# A minibinder against phosphoserine phosphatase

The target was phosphoserine phosphatase from Betaproteobacteria.

Target sequence: MKLLVQSSHSFQSHLEEISKILGQAIASQYQLINDNAAIYEIEEDLPKDLKNQLHLKHIDFAILDHYKALNEFSLCVMDMDSTLISIECIDEIADMCGKKEDVALITKSAMNGDIDFSQSLIKRVSLLEGLGEEMLFRVIQERLKFNEGTQAWIEACRKNNITTVLVSGGFDYFADHVKNKLGIDVAISNQLEIKDKKLTGKVLGRIVNDEVKAQTVREFKAKLHIDQSKTIVIGDGANDLKMLAEAEYSIAYHAKPIVQEKSRFKFNHSDFNGVLNLFKI

Starting binder sequence: MFEPIKGMNKKDQLKYLIELRRELVEKGDISLLKMEMLDDKIYELIIELGLFEYGDRMDEIIDDAEKKLQ

In silico complex, binder last:
Amino acid sequence: MKLLVQSSHSFQSHLEEISKILGQAIASQYQLINDNAAIYEIEEDLPKDLKNQLHLKHIDFAILDHYKALNEFSLCVMDMDSTLISIECIDEIADMCGKKEDVALITKSAMNGDIDFSQSLIKRVSLLEGLGEEMLFRVIQERLKFNEGTQAWIEACRKNNITTVLVSGGFDYFADHVKNKLGIDVAISNQLEIKDKKLTGKVLGRIVNDEVKAQTVREFKAKLHIDQSKTIVIGDGANDLKMLAEAEYSIAYHAKPIVQEKSRFKFNHSDFNGVLNLFKI
Amino acid sequence: MFEPIKGMNKKDQLKYLIELRRELVEKGDISLLKMEMLDDKIYELIIELGLFEYGDRMDEIIDDAEKKLQ
């Protein structure tokens, strides 16, 4: 087995500390991947106490049977909000328009079981009726930030002939922007109706929920004639759980506890450069 | 579900929410959104109170935090 260890700081500045944590009970030989990451040879999974010490030092780790090359994969499907970008776009729109508390009430209603997720989305979008399209552009300019390393990740996928797909329960206005900016092959999201440069308060067509996300992964696996062994899925929220289950390389990216529990890999401290380090380049 | 913890200190908030979680899981009457929000708040409190111990499952993390509360 191999242990990938990643630091949010330069690995050289942490090498002694990481070596002390791993100790003589773990194989002492390692290979540097770069300034932030190393691979150790290990015989068994880490004891819980060592995992805890790594976490407290803001060190991510992964246990690998094999250190696979990125070119062994063919498909990468990713969530957008809180995964590729650092924000939840509908929350930022609501905040800019003074509707944040109204959106929170609708979320509370869904939490209480009064309405489902699709009904919640429809209600939240209806609050935006009449809003000028320029407010969406302002969210992109003022609020939207790509998580560090996303461009490098997508470029590495392209260089290795990996089909990249963005699947979002958010809106096409933002999903198309993110797709074009990062060079992602396909974006699938909810269609936000805009007429005369204003939001109509309506979502068009099929609602992209957790089932649609998972079905999208299955459809691309079929289209590419691959199975889960050549598939990477990255997400952060409970709405990603079904699509994460469609991939052998399921990655929880700064994710909710339930998503971390159900994913093969988790990153709590590293960025997308850390995701790239999961793979031999 | 967070109205009842208003005004509680963090320790009492955590104890209340852990009991709520067990009740909802036992009844089997919990939506995925409700579980996610509840677990997120419990996790936040565990971290803030310095009770966190690494675990692969949320129930494992909760059990360890409760032992430290005693």

All structures and outcomes reported here were computed, and none was measured.

## Helix 2 and the adjoining loop

The first step, L33A, was predicted to be detrimental to binding. In helix 2 of the binder, L33 had rested against target A110, whereas the shorter alanine held no stable contact, suggesting that this position needed a longer side chain. A distant salt bridge from binder E60 to target K48 also disappeared. The starting design remained the running best.

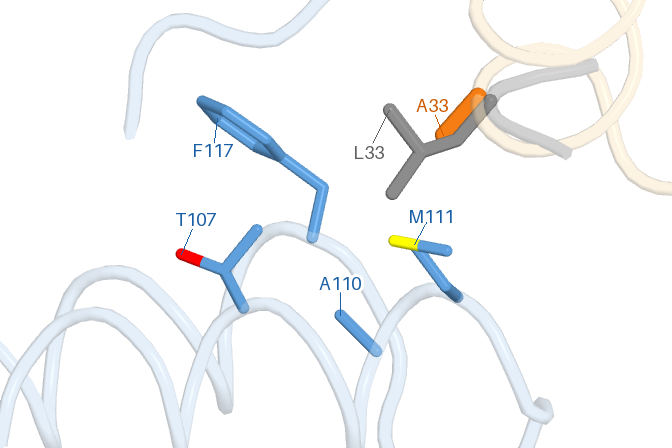
L33A near target T107, A110, M111 and F117, with the old side chain in gray, the new one in orange and target residues in blue. The close-ups each come from a single predicted structure, whose polar contacts are dashed; the text goes by what most predictions agree on, which may be fewer bonds.

After E36D, F52V and Y54H were made together, modelled binding moved sharply downward. Binder E36 had hydrogen-bonded to the backbone of target A238, and binder F52 had leaned on target H55. Binder Y54 had sat among target K51, N52, F61 and K266. The variant could not be placed reliably and was dropped. Shortening all these side chains may have removed important anchors, but their effects could not be separated.

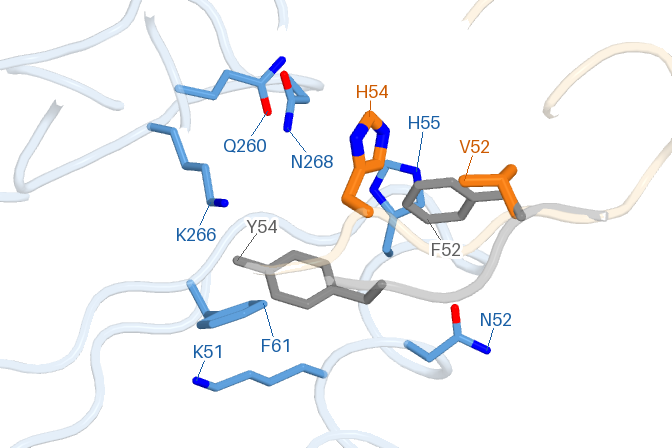
Y54H and F52V, laid onto the earlier design's pose, near target K51, N52, H55, F61 and K266.

Compared with the running best, the binder carrying D40T showed a gain in predicted affinity. In helix 2, D40 had formed a salt bridge with target K256, while threonine only grazed target K256 and P257. The contacts did not explain the gain, although burying a carboxylate can cost more in lost hydration than an ion pair repays. D40T was carried forward.

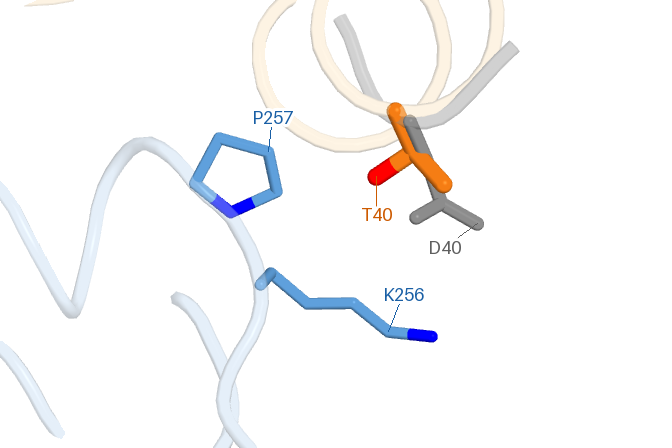
D40T beside target K256 and P257.

With L32E, M37P and G55V in place, the binder was predicted to fall far short of the running best. Binder L32 had lightly touched target A238, L241 and I258, binder M37 had lain against target M111, and binder G55 had skimmed target K266. No dependable binding mode emerged, and the mutations were discarded. Proline may have disrupted helix 2, since it lacks the amide hydrogen needed for helical hydrogen bonding, but it was not tested alone.

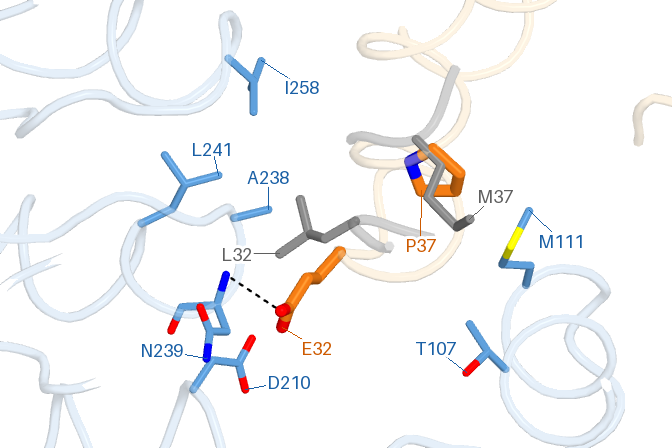
L32E and M37P with target T107, M111, D210, A238, L241 and I258.

The combination of M37F, T40D and R57S was predicted to weaken binding. F37 extended the binder's contact from target M111 to T107 and A110. Binder D40 regained its salt bridge with target K256, and binder S57 still met target E261. Reversal of the favorable D40T was a plausible cause of the loss, though this step did not isolate it. None of these mutations was kept.

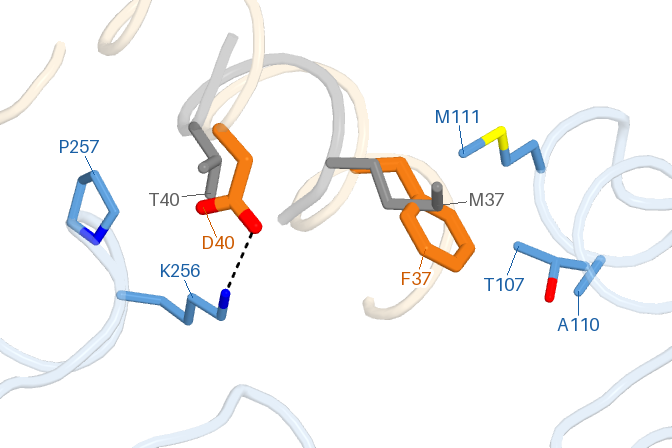
M37F and T40D with target T107, A110, M111, K256 and P257.

## The loop between helices 2 and 3

Following F52I, computed binding moved downward relative to the running best. The ring of binder F52 had rested on target H55, which isoleucine scarcely reached. A flat aromatic face probably suited the histidine better than a branched aliphatic group did. Despite a new backbone hydrogen bond from binder G55 to target K266, the variant was dropped.

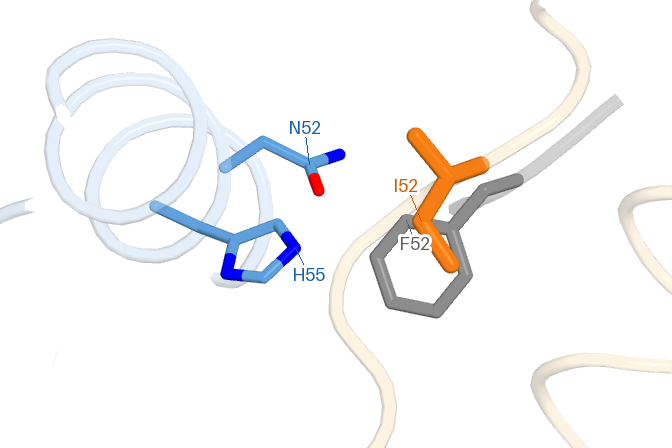
F52I beside target N52 and H55.

The binder carrying G55R showed a loss of predicted affinity against the running best. Glycine had made only glancing contact with target K266, whereas arginine brought a positive charge up against target K48. Binder D64 lost its salt bridge to that lysine, although binder R57 gained one with target E261. Repulsion near target K48 was a likely explanation, and G55 was retained.

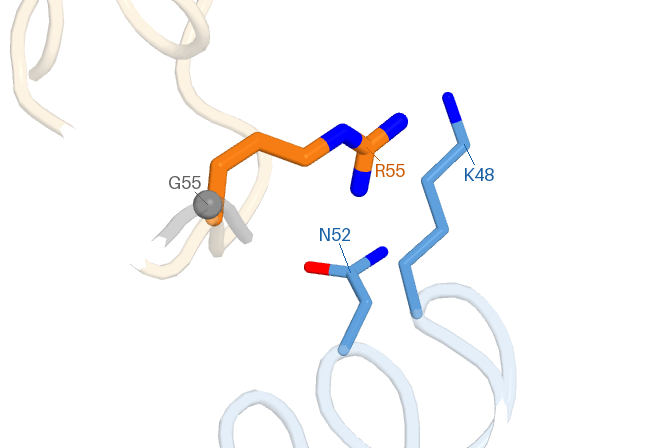
G55R beside target K48 and N52.

With E3V, L32F and Y54S, the binder appeared in the prediction to underperform the running best by a wide margin. Valine could not supply the salt bridge that binder E3 had made with target K108, and phenylalanine added bulk to helix 2. Serine lacked the ring that binder Y54 had set among target K51, N52, F61 and K266. The variant's placement was uncertain, and it was discarded. Both steps that had shrunk Y54 fared very poorly, which suggested an anchoring role, but each included other mutations.

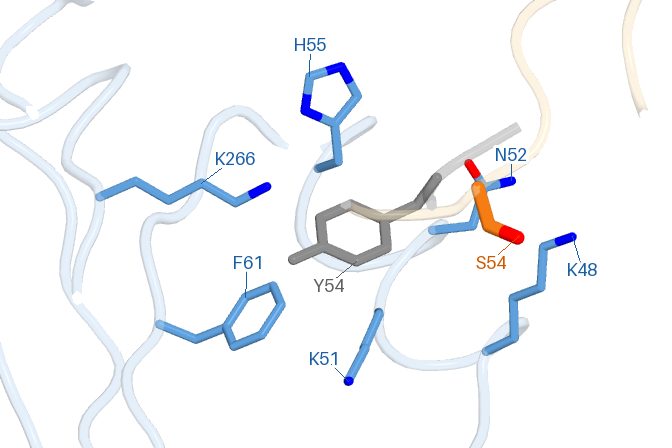
Y54S, laid onto the earlier design's pose, near target K48, K51, N52, H55, F61 and K266.

## The target surface from K108 to G113

Applied to the running best, E3P was predicted to be neutral for binding. This N-terminal binder position gave up its salt bridge with target K108 and kept no lasting contact, while binder K34 settled against target M111. Either the salt bridge contributed little or the new contact offset its loss. E3 stayed in place.

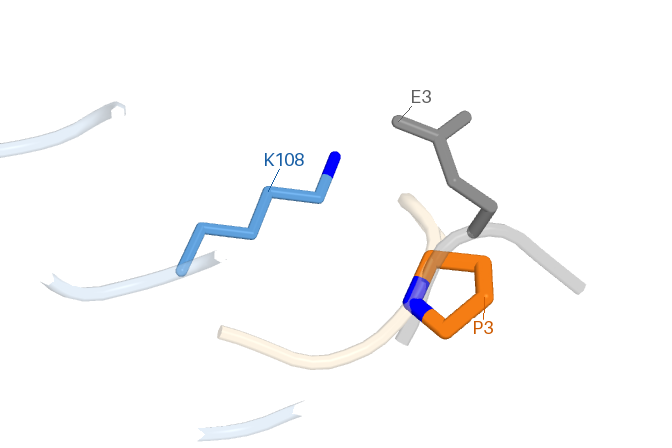
E3P beside target K108.

Modelled binding moved upward after K34Q. In helix 2, lysine had only brushed target M111 and N112. Glutamine hydrogen-bonded to the backbone of both and fitted against target M111 and G113, while binder L32 and L33 gained contact with target F117. The neutral amide probably suited the backbone groups exposed at the end of this target helix, and may have seated helix 2 more closely. K34Q joined D40T in the running best.

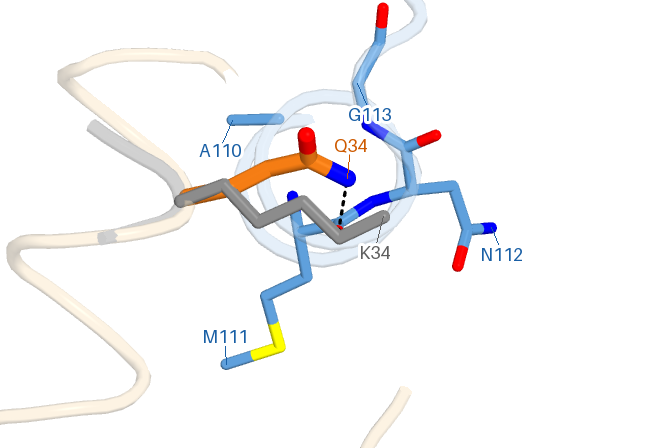
K34Q with target A110, M111, N112 and G113.

## Binder positions 53 to 55 and 32

In comparison with the running best, the E53D variant showed essentially no change in predicted affinity. In the binder loop, E53 had made marginal contact with target K48 and N52. The shorter aspartate hydrogen-bonded to target N52, and binder D56 gained a salt bridge with target K51. Competition from water may have limited the value of these polar contacts. The mutation was not adopted.

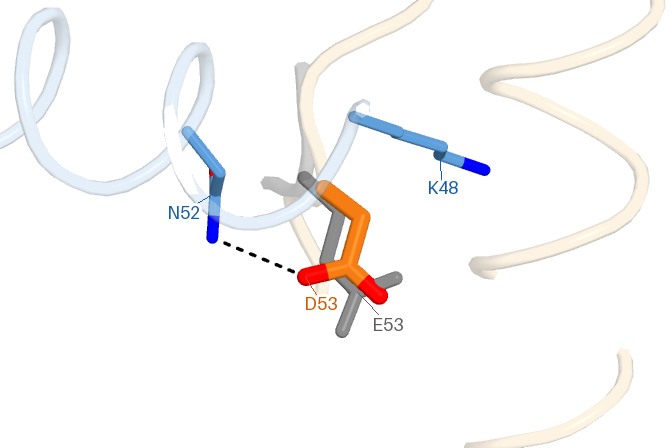
E53D beside target K48 and N52.

With L32D in place, the binder was predicted to roughly match the running best. Leucine had lain against target F117 and A238, and aspartate met target L241 instead. Binder L33 lost contact with target A110 and F117, and binder Q34 lost its hydrogen bond to target N112. The contacts did not explain why these losses were tolerated. The running best was unchanged.

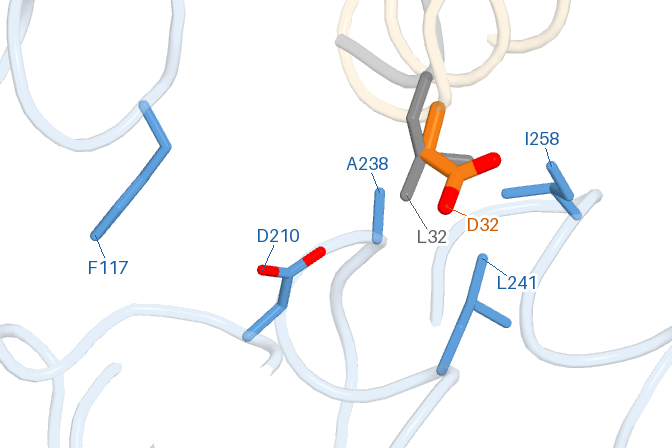
L32D with target F117, D210, A238, L241 and I258.

G55D was predicted to have a neutral effect on binding. Aspartate formed a salt bridge with target K48, the lysine that arginine at this position had faced with a like charge. Binder D56 also paired with target K266, but binder R57 and M58 lost their hold on target E261. Gains in one part of the loop may have cancelled losses in another, and glycine was kept.

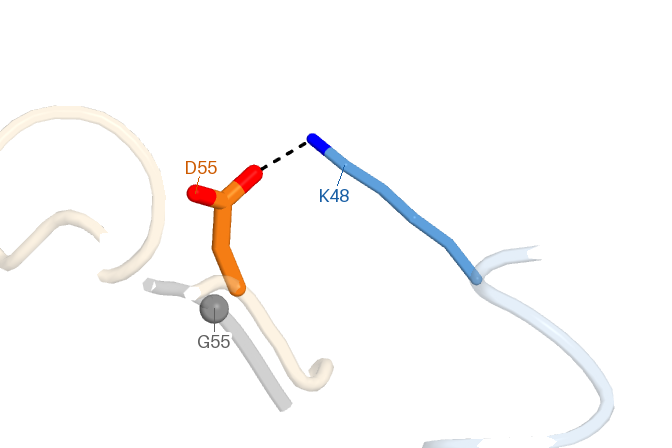
G55D beside target K48.

After Y54W, computed binding moved neither up nor down appreciably. Tryptophan preserved the contacts with target K51, N52, F61 and K266, including the backbone hydrogen bond to N52, and also reached target H55. The hydrogen bond to target K266 was lost, as was the contact between binder L32 and target F117. A large aromatic ring therefore seemed more important here than the tyrosine hydroxyl. Y54 was retained.

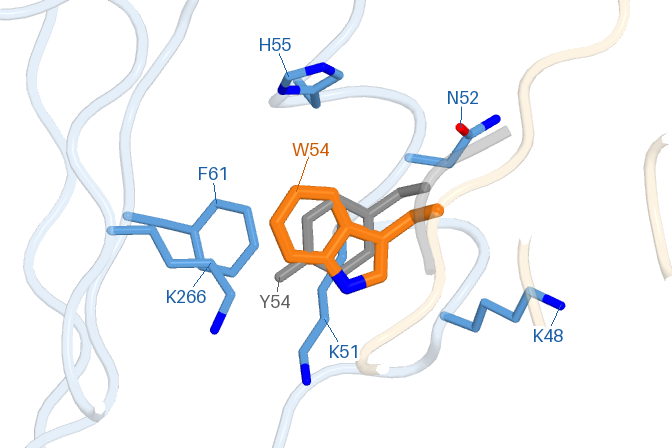
Y54W among target K48, K51, N52, H55, F61 and K266.

## The face of helix 2

The binder carrying D29N, L32D and M37F showed higher predicted affinity than the running best. Binder position 29, in a loop, made no persistent contact before or after. Binder D32 exchanged target F117 and A238 for L241 and lay near the like-charged target D210. Binder F37 covered target A110 and M111, as methionine had, and added target T107. Elsewhere, binder D56 paired with target K51 while approaching the like-charged target D45.

Because L32D alone had been neutral, the broader nonpolar contact of F37 was a plausible source of the gain. However, M37F was never tested alone and had appeared earlier in an unfavorable combination. All three mutations were carried forward.

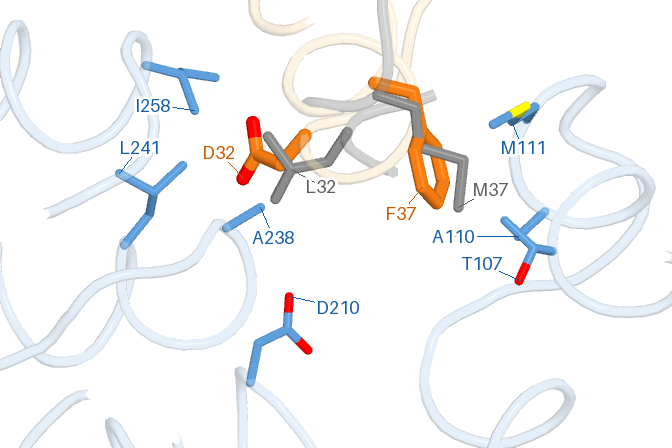
L32D and M37F with target T107, A110, M111, D210, A238, L241 and I258.

With F37Y, the modelled binder appeared to perform on a par with the running best. Tyrosine covered target T107, A110 and M111 just as phenylalanine had, and its hydroxyl found no hydrogen-bonding partner on the target. The shared ring probably accounted for the similar result, and F37 was kept.

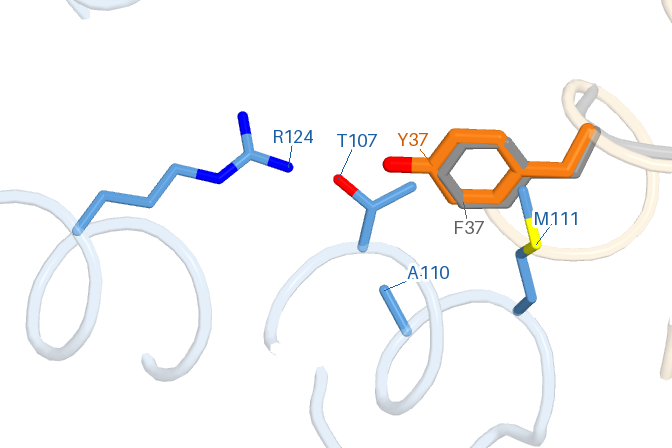
F37Y with target T107, A110, M111 and R124.

## The whole interface

The best design overall carried D29N, L32D, K34Q, M37F and D40T. It was predicted to bind far better than the starting design, and its interface was modelled with confidence.

Final binder sequence: MFEPIKGMNKKDQLKYLIELRRELVEKGNISDLQMEFLDTKIYELIIELGLFEYGDRMDEIIDDAEKKLQ

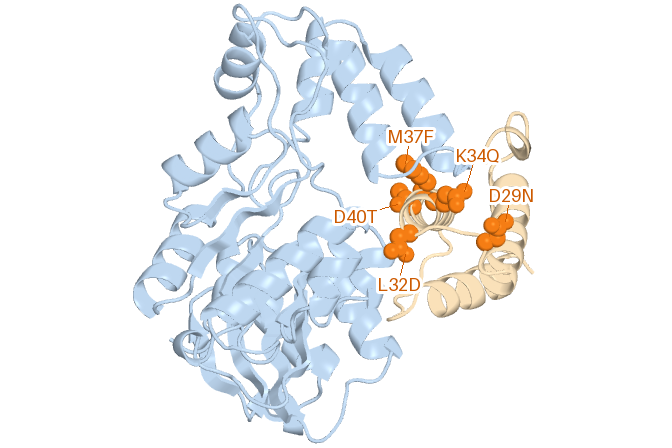
The final complex, with the target in pale blue, the binder in pale orange and side chains that differ from the start as orange spheres.

On binder helix 2, the predictions favored glutamine at position 34, hydrogen-bonding to the backbone of target M111 and N112, and threonine over aspartate at position 40. Each was supported by a single mutation. Leucine was preferred to alanine at position 33, beside target F117. Phenylalanine and tyrosine served about equally at position 37, over target T107, A110 and M111, although an advantage over methionine was only inferred. Binder E36 retained its hydrogen bond to the backbone of target A238 but was never varied alone.

In the binder loop, the predictions favored an aromatic ring at position 52, against target H55. They accepted tyrosine or tryptophan at position 54, among target K51, N52, F61 and K266. Binder positions 3, 32 and 53 tolerated the single mutations tried, and added salt bridges did not reliably improve predicted binding.

The predictions argued against placing a positive charge at binder position 55, next to target K48. On the weaker evidence of combined mutations, they also argued against shrinking binder Y54 or putting proline within helix 2.